Q: What is the target, and where does the binder sit?

A: It is a NusG-like N-terminal domain-containing protein from Vibrionaceae, possibly just one domain of it. The site spans a helical stretch near the C-terminus and neighboring strands and loops. The binder is a 64-residue, two-helix minibinder. Structures and outcomes here are all computed predictions, with nothing measured in a lab.

Q: The target sequence is: MKRWYLVYCKRNEQLRAYQHLTNQSVECFYPKIKVMKTIKSKIQLVEEPLSPSYMFVSFDDQQSLLFSAIRSTRGVVDFVRFGAYPKEVPAELVAALKSYDSLSDRKFAPIDRGVEMNNNGGIEVVFKETCGERREYLFLQMLYQYKSDVVVNNEN

The starting binder is: MSLKEELEEVEKEMKDVLREFDDFLAKVFEAGDKSPKSMEIGVLYLKRQYALHEKYEKIKKKLQ

Each round is compared with the best design so far. What does Asp22Asn + Met39Phe + Glu54Asp do?

A: The binder's Asp22 touches target Val80 and hydrogen-bonds to the Arg81 backbone. Met39 rests on target Arg134, Tyr137 and Leu138, while Glu54 has no steady partner. The set is predicted to be deleterious. Asn22 loses the backbone bond, perhaps outweighing Asp54's new salt bridge to target Arg11.

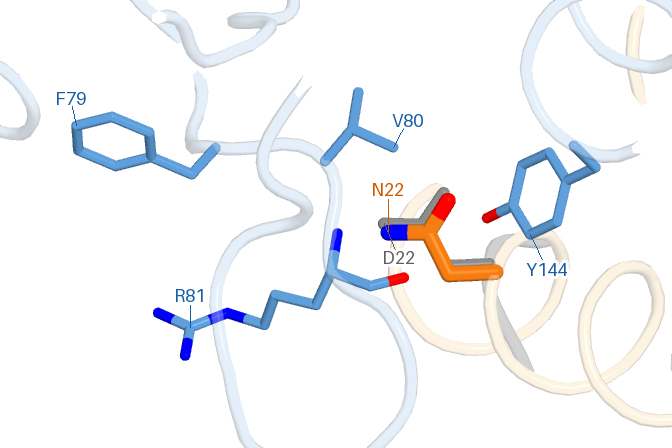
Asp22Asn near target Val80 and Arg81, with old side chains gray, new ones orange and target residues blue. Only one of the repeated predictions is pictured each time, with dashes for its possible hydrogen bonds; a bond that most other predictions lack is treated as absent in the text.

Q: What about Met14Ile + Lys55Arg + Tyr56Asp?

A: Met14 touches target Lys10 and Val77, Lys55 is free, and Tyr56 meets target Lys10 and hydrogen-bonds to Glu13. The predicted effect is neutral. Ile14 keeps only Val77. Asp56 pairs with Lys10 but sits near the negative Glu13, so attraction and repulsion may cancel.

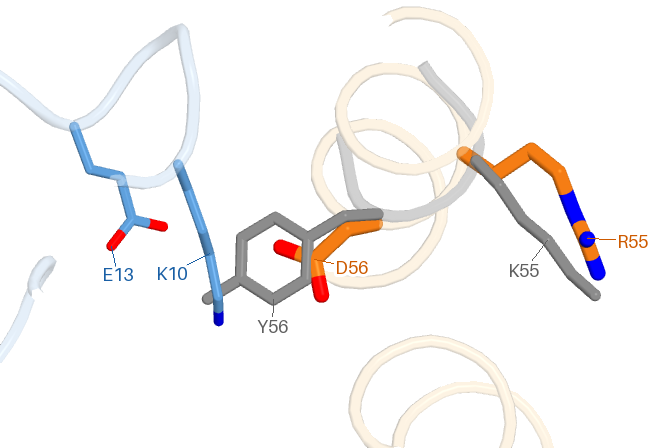
Tyr56Asp and Lys55Arg with target Lys10 and Glu13.

Q: And Leu18Ile + Ala26Trp + Met39Phe + Lys47Asn?

A: Leu18 lies against target Tyr8 and Asp78, Ala26 against Phe82, Met39 against the helical stretch and Lys47 against Glu133. These replacements are predicted to destabilize the complex greatly. Bulky Trp26 meets target Tyr144 instead, and Asn47 only grazes Glu133, possibly giving up a charge attraction.

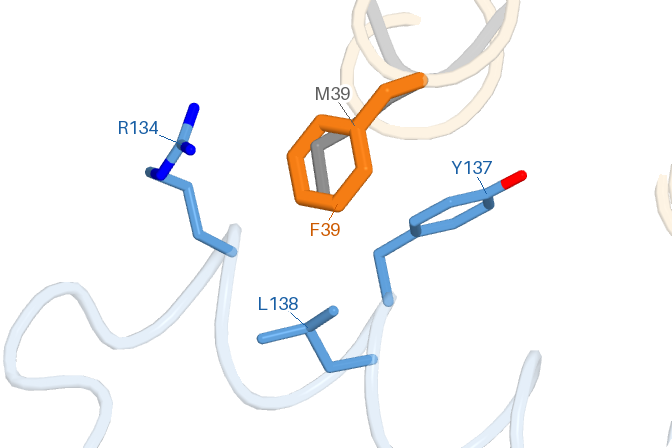
Met39Phe beside target Arg134, Tyr137 and Leu138.

Q: How does Glu11Ser + Asp22Pro + Lys47Glu + Glu57Asn fare?

A: Glu11 forms a salt bridge with target Lys10, Asp22 bonds to the Arg81 backbone, Lys47 touches Glu133, and Glu57 hydrogen-bonds to Asn12. The round is predicted to be deleterious. The bridge and both bonds disappear, Glu47 faces a like charge, and proline probably strains the first helix.

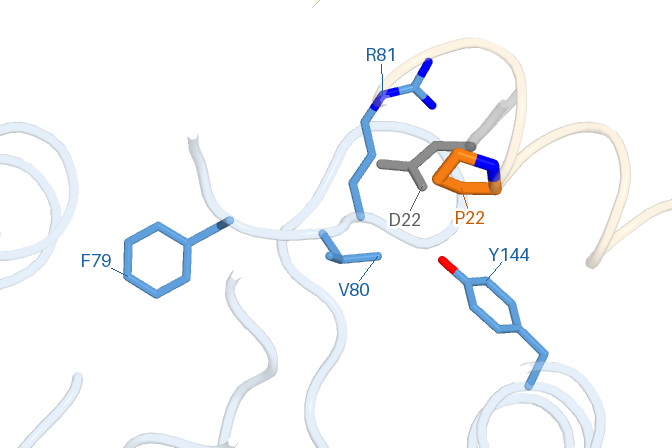
Asp22Pro near target Val80, Arg81 and Tyr144.

Q: Next is Leu18Tyr + Phe29Asn + Glu30Leu + Leu46Tyr.

A: Leu18 touches target Tyr8 and Asp78, and Phe29 covers Tyr137, Leu140, Gln141 and Tyr144. Glu30 is free, while Leu46 meets target Glu133, Glu136 and Tyr137. A large destabilization is predicted. The binder shifts, with Tyr18 reaching target Arg81 and Tyr46 reaching Ser53 and Tyr54. The tyrosines may be too large for the original fit.

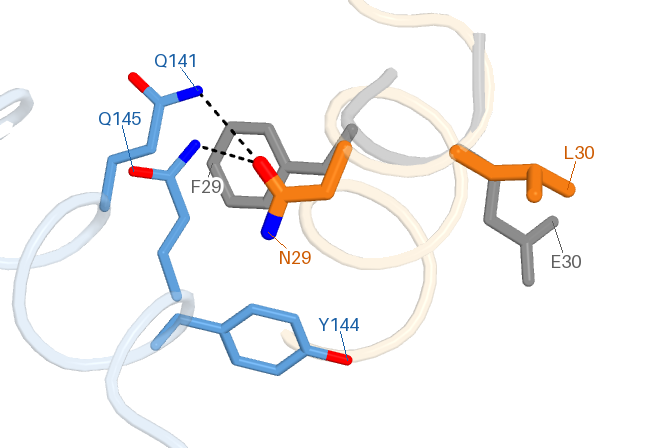
Phe29Asn and Glu30Leu near target Gln141, Tyr144 and Gln145, with the old binder laid onto the new pose.

Q: What happens with Met39Lys + Gln49Phe + Tyr50Thr?

A: Met39 sits on the target's helical stretch and Gln49 on its Tyr8. Tyr50 lies against target Arg11, Glu133 and Glu136, hydrogen-bonding to the last. The trio is predicted to be strongly deleterious. Lys39 keeps only Tyr137, and Phe49 hardly reaches Tyr8. Thr50 bonds to Arg11 and Glu133, but probably cannot replace the ring's broad contact.

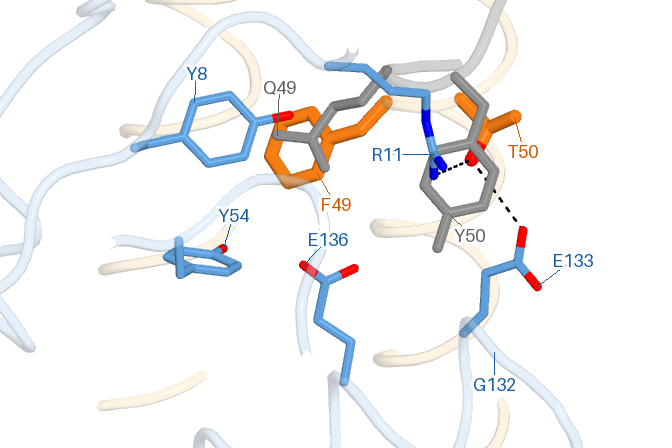
Tyr50Thr and Gln49Phe with target Tyr8, Arg11, Glu133 and Glu136.

Q: And Arg19Lys + Val43Ala + Leu46Ile?

A: Arg19 touches the like-charged target Arg81, Val43 meets Glu133 and Arg134, and Leu46 meets Glu133, Glu136 and Tyr137. This is predicted to be neutral. Ile46 keeps those partners, while Lys19 and Ala43 lose theirs. Relief from repulsion may offset the lost packing.

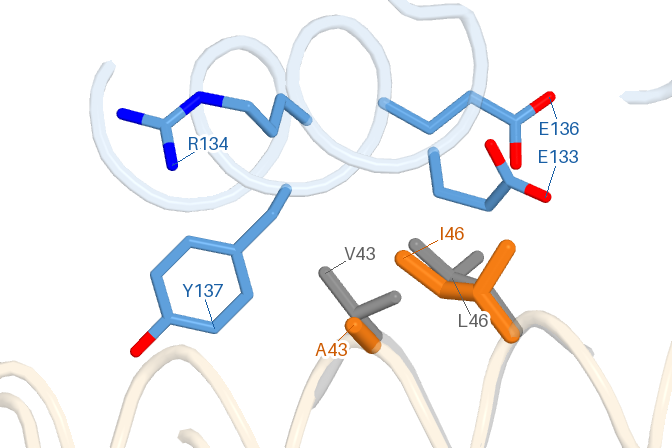
Leu46Ile and Val43Ala beside target Glu133, Arg134, Glu136 and Tyr137.

Q: What of Leu18Phe + Phe29Tyr + Glu30Gln + Met39Phe?

A: Leu18 rests on target Tyr8 and Asp78, Phe29 and Met39 on the helical stretch, and Glu30 on nothing steady. Together the replacements are predicted to destabilize the complex. Phe18 spreads across the target's strands, but Tyr29 moves to Ser148 and Asp149, and the binder's Leu25 leaves target Leu140. Added contacts seem not to repay that rearrangement.

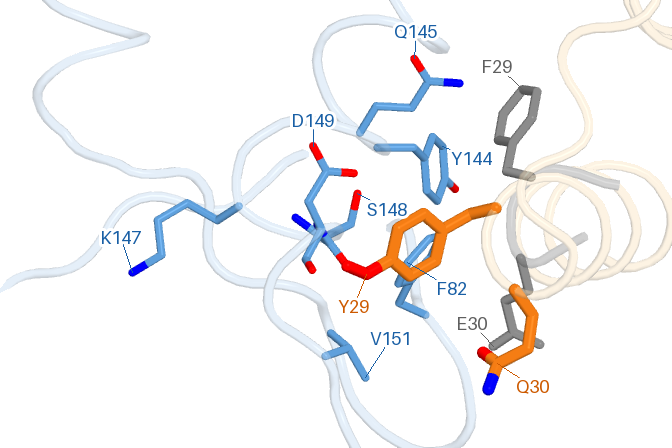
Phe29Tyr and Glu30Gln near target Tyr144, Ser148 and Asp149.

Q: How about Glu30Gln + Lys47Leu + Tyr50Leu?

A: Glu30 is free, while Lys47 and Tyr50 share target Glu133, and Tyr50 also bonds to Glu136. The predicted effect is severely deleterious. The binder docks differently, with Leu47 on target Phe139 and Leu50 on Leu6 and Tyr54. Greasy side chains probably suit the acidic patch poorly.

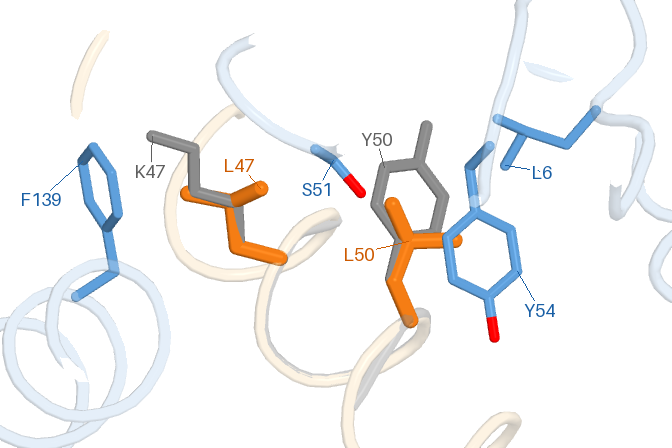
Tyr50Leu and Lys47Leu near target Leu6, Tyr54 and Phe139, with the old binder laid onto the new pose.

Q: And Phe21Tyr + Ala26Pro + Gly42Ala + Lys47Met?

A: Phe21 touches target Leu140, Ala26 touches Phe82, Gly42 skims Tyr137, and Lys47 meets Glu133. The complex is predicted to be greatly destabilized. No reliable placement emerges, so contacts cannot explain it, though a mid-helix proline is a plausible cause.

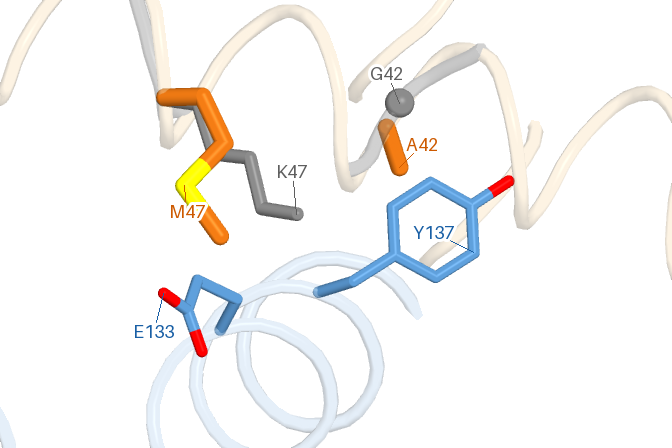
Lys47Met and Gly42Ala near target Glu133 and Tyr137, with the variant laid onto the earlier pose.

Q: What does Asp22Asn + Lys34Asn + Met39Phe + Glu57Ala do?

A: Asp22 and Glu57 hydrogen-bond to the target's Arg81 backbone and Asn12, respectively. Met39 lies on the helical stretch, and Lys34, in the binder's loop, brushes target Gln141 and Gln145. The set is predicted to be highly deleterious. Asn34 bonds to both glutamines and Phe39 keeps its partners, but losing the bonds at 22 and 57 may matter more.

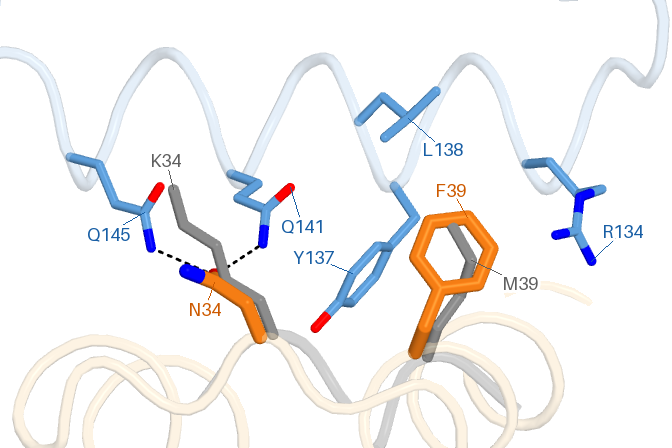
Met39Phe and Lys34Asn with target Arg134, Tyr137, Leu138, Gln141 and Gln145.

Q: Next is Met14Asn + Leu25Tyr + Lys47Ser + Lys60Glu.

A: Met14 touches target Lys10 and Val77, Leu25 sits on Tyr137 and Leu140, Lys47 meets Glu133, and Lys60 pairs with Glu13. They are predicted to destabilize the complex severely. The binder's position becomes uncertain, leaving only guesses, such as crowding at 25 or the reversed charge at 60.

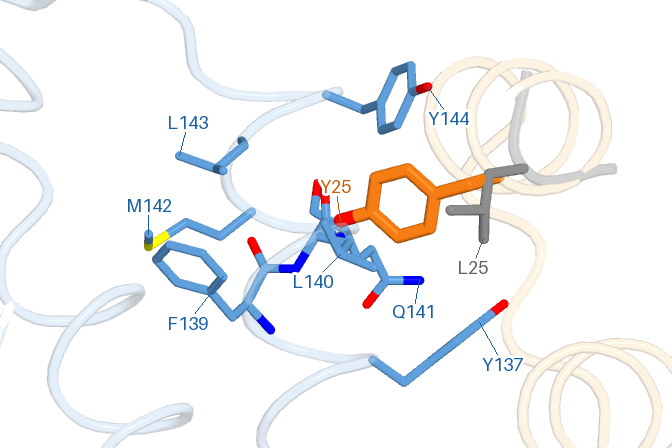
Leu25Tyr near target Tyr137, Leu140 and Tyr144, with the variant laid onto the earlier pose.

Q: And Lys15Gln + Leu18Val + Gly42Ala + Val43Ala?

A: Lys15 touches target Val77, Leu18 meets Tyr8 and Asp78, Gly42 skims Tyr137, and Val43 meets Glu133 and Arg134. The prediction is deleterious. Gln15 bonds to the Val77 backbone, but Val18 keeps only Tyr8. Ala42 presses on Tyr137 as the binder's Leu46 leaves it, perhaps because the added methyl holds the helices apart.

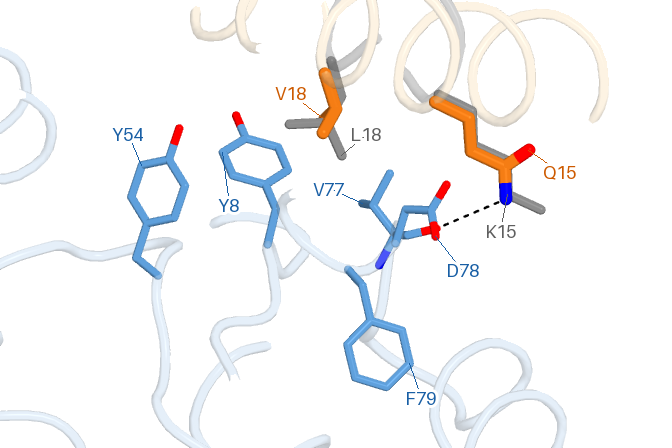
Leu18Val and Lys15Gln beside target Tyr8, Val77 and Asp78.

Q: How does Met14Leu + Phe29Met + Asp33Thr fare?

A: Met14 contacts target Lys10 and Val77, Phe29 covers the stretch from Tyr137 to Tyr144, and Asp33 grazes Gln141. This round is predicted to destabilize the complex. Leu14 makes only glancing contact, Met29 slides toward target Gln145, and the binder's Leu25 loses Leu140. Looser packing at both ends of the first helix may be responsible.

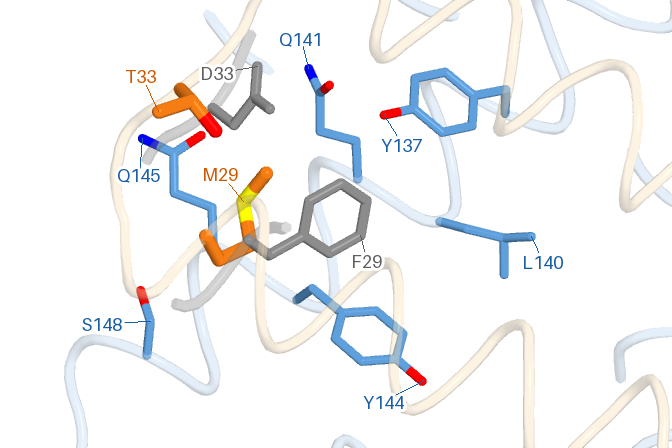
Phe29Met and Asp33Thr near target Leu140, Gln141, Tyr144 and Gln145.

Q: What about Glu11Tyr + Asp23Gln + Gln49Glu?

A: Glu11 pairs with target Lys10, Asp23 brushes Gly83, and Gln49 touches Tyr8. The combination is predicted to be deleterious. Glu49 hydrogen-bonds to target Tyr8 and Tyr54, and Tyr11 rests on Lys10 and Val77. The lost salt bridge is a possible cost.

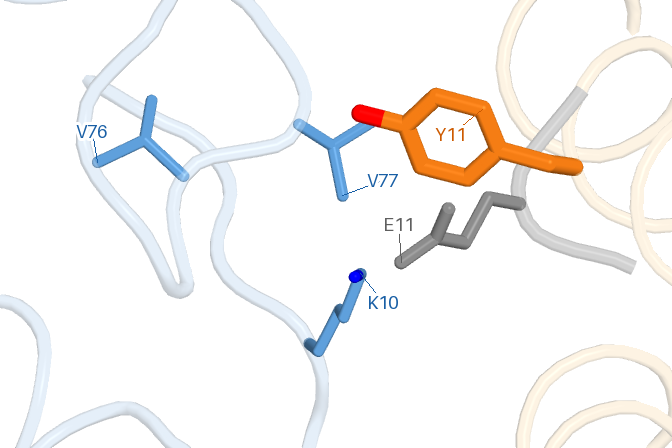
Glu11Tyr beside target Lys10 and Val77.

Q: And Met14Ile + Leu18His + Tyr56Asp?

A: Met14 and Tyr56 both touch target Lys10, also meeting Val77 and Glu13, respectively. Leu18 lies on Tyr8 and Asp78. These replacements are predicted to stabilize the complex, and all are carried forward. His18 keeps leucine's partners, adds target Val80 and hydrogen-bonds to the Phe79 backbone. The binder's Asp22 gains backbone bonds to Phe82 and Gly83. Ile14 and Asp56 appear in the neutral second round too, so His18 is the likely source, although that round also includes Lys55Arg.

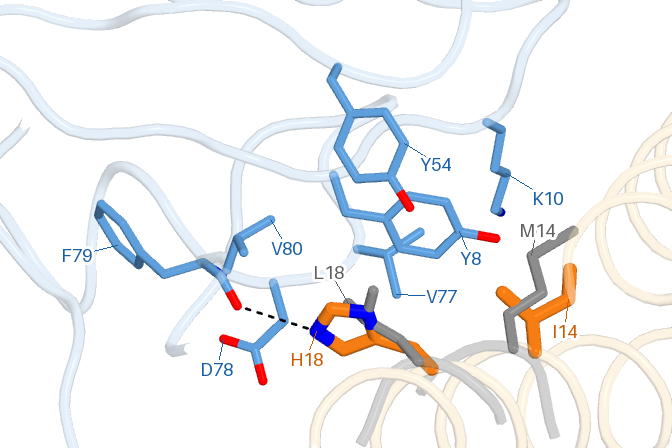
Leu18His and Met14Ile with target Tyr8, Val77, Phe79 and Val80.

Q: What does Arg19Tyr + Phe29Ala + Lys34Asn + Leu46Val do?

A: Arg19 now has no steady partner. Phe29 covers target Phe82 and the helical stretch, Lys34 brushes Gln141 and Gln145, and Leu46 meets Glu133, Glu136 and Tyr137. The set is predicted to be beneficial and becomes the best design so far. Tyr19 hydrogen-bonds to target Asp78 and Arg81, and Asn34 to both glutamines. Ala29 touches Tyr144 and Gln145, while Val46 gives up Glu136. The new bonds may outweigh the reduced bulk, but no single replacement can be credited.

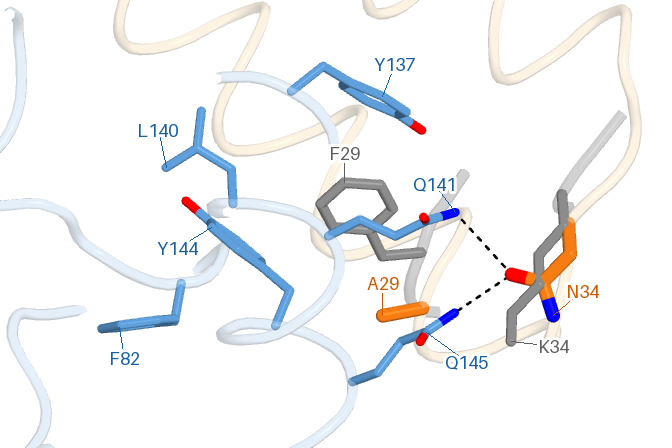
Phe29Ala and Lys34Asn near target Gln141, Tyr144 and Gln145.

Q: And Tyr19Phe + Phe21Tyr + Leu25Glu + Lys60Phe?

A: Tyr19 bonds to target Asp78 and Arg81, Phe21 and Leu25 share Tyr137 and Leu140, and Lys60 pairs with Glu13. A strongly deleterious effect is predicted. There is no trustworthy docked structure to interpret, but a charge on that hydrophobic patch would probably be costly.

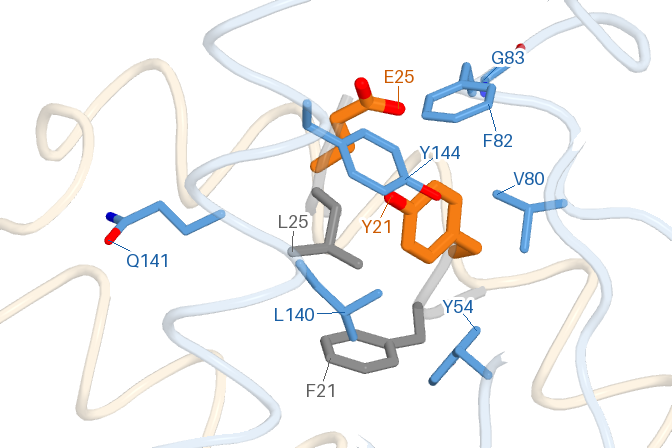
Phe21Tyr and Leu25Glu near target Leu140 and Tyr144, with the variant laid onto the earlier pose.

Q: What about Tyr19Asp + Phe21Leu + Gln49Met?

A: Tyr19 bonds to target Asp78 and Arg81, Phe21 lies on Tyr137 and Leu140, and Gln49 now hydrogen-bonds to Tyr8 and Tyr54. The trio is predicted to destabilize the complex greatly. Asp19 pairs with Arg81, but Leu21 hardly reaches the target, Met49 disengages, and the binder's His18 loses its backbone bond. One salt bridge apparently cannot cover those losses.

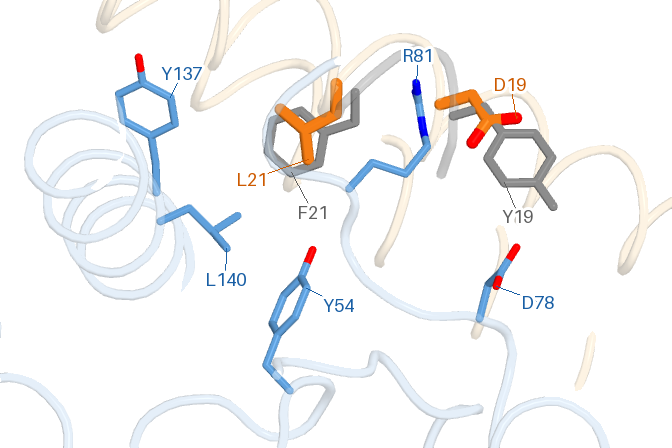
Tyr19Asp and Phe21Leu with target Asp78, Arg81, Tyr137 and Leu140.

Q: Which design is best overall?

A: It carries Met14Ile + Leu18His + Arg19Tyr + Phe29Ala + Lys34Asn + Leu46Val + Tyr56Asp. It is predicted to improve on the start, and its modelled interface is confident.

Its sequence is: MSLKEELEEVEKEIKDVHYEFDDFLAKVAEAGDNSPKSMEIGVLYVKRQYALHEKDEKIKKKLQ

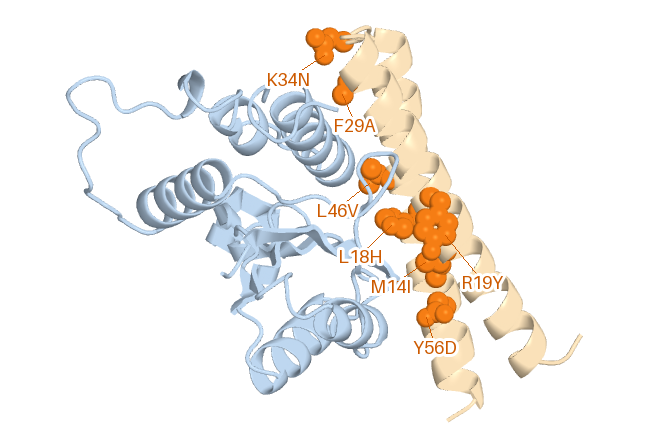
The final complex, with the target pale blue, the binder pale orange and side chains that differ from the start as orange spheres.

Q: What does this target want from a binder?

A: The predictions favor hydrogen bonding along the target's Asp78 to Gly83 segment, supplied by the binder's His18, Tyr19 and Asp22. They favor hydrophobic Phe21, Leu25 and Met39 around target Tyr137, and Tyr50 and Lys47 at the acidic Glu133 and Glu136. Gln49 and His53 bond to target Tyr8, and Asn34 to Gln141 and Gln145. Glu11 and Asp56 complement target Lys10, while Lys60 complements Glu13. Smaller side chains can serve at 29 and 46.

The predictions disfavor helical prolines, purely hydrophobic substitutes at 18, and replacing Phe21, Asp22, Leu25, Met39, Lys47 or Tyr50. Since replacements come in groups, these lessons about single positions remain inferences.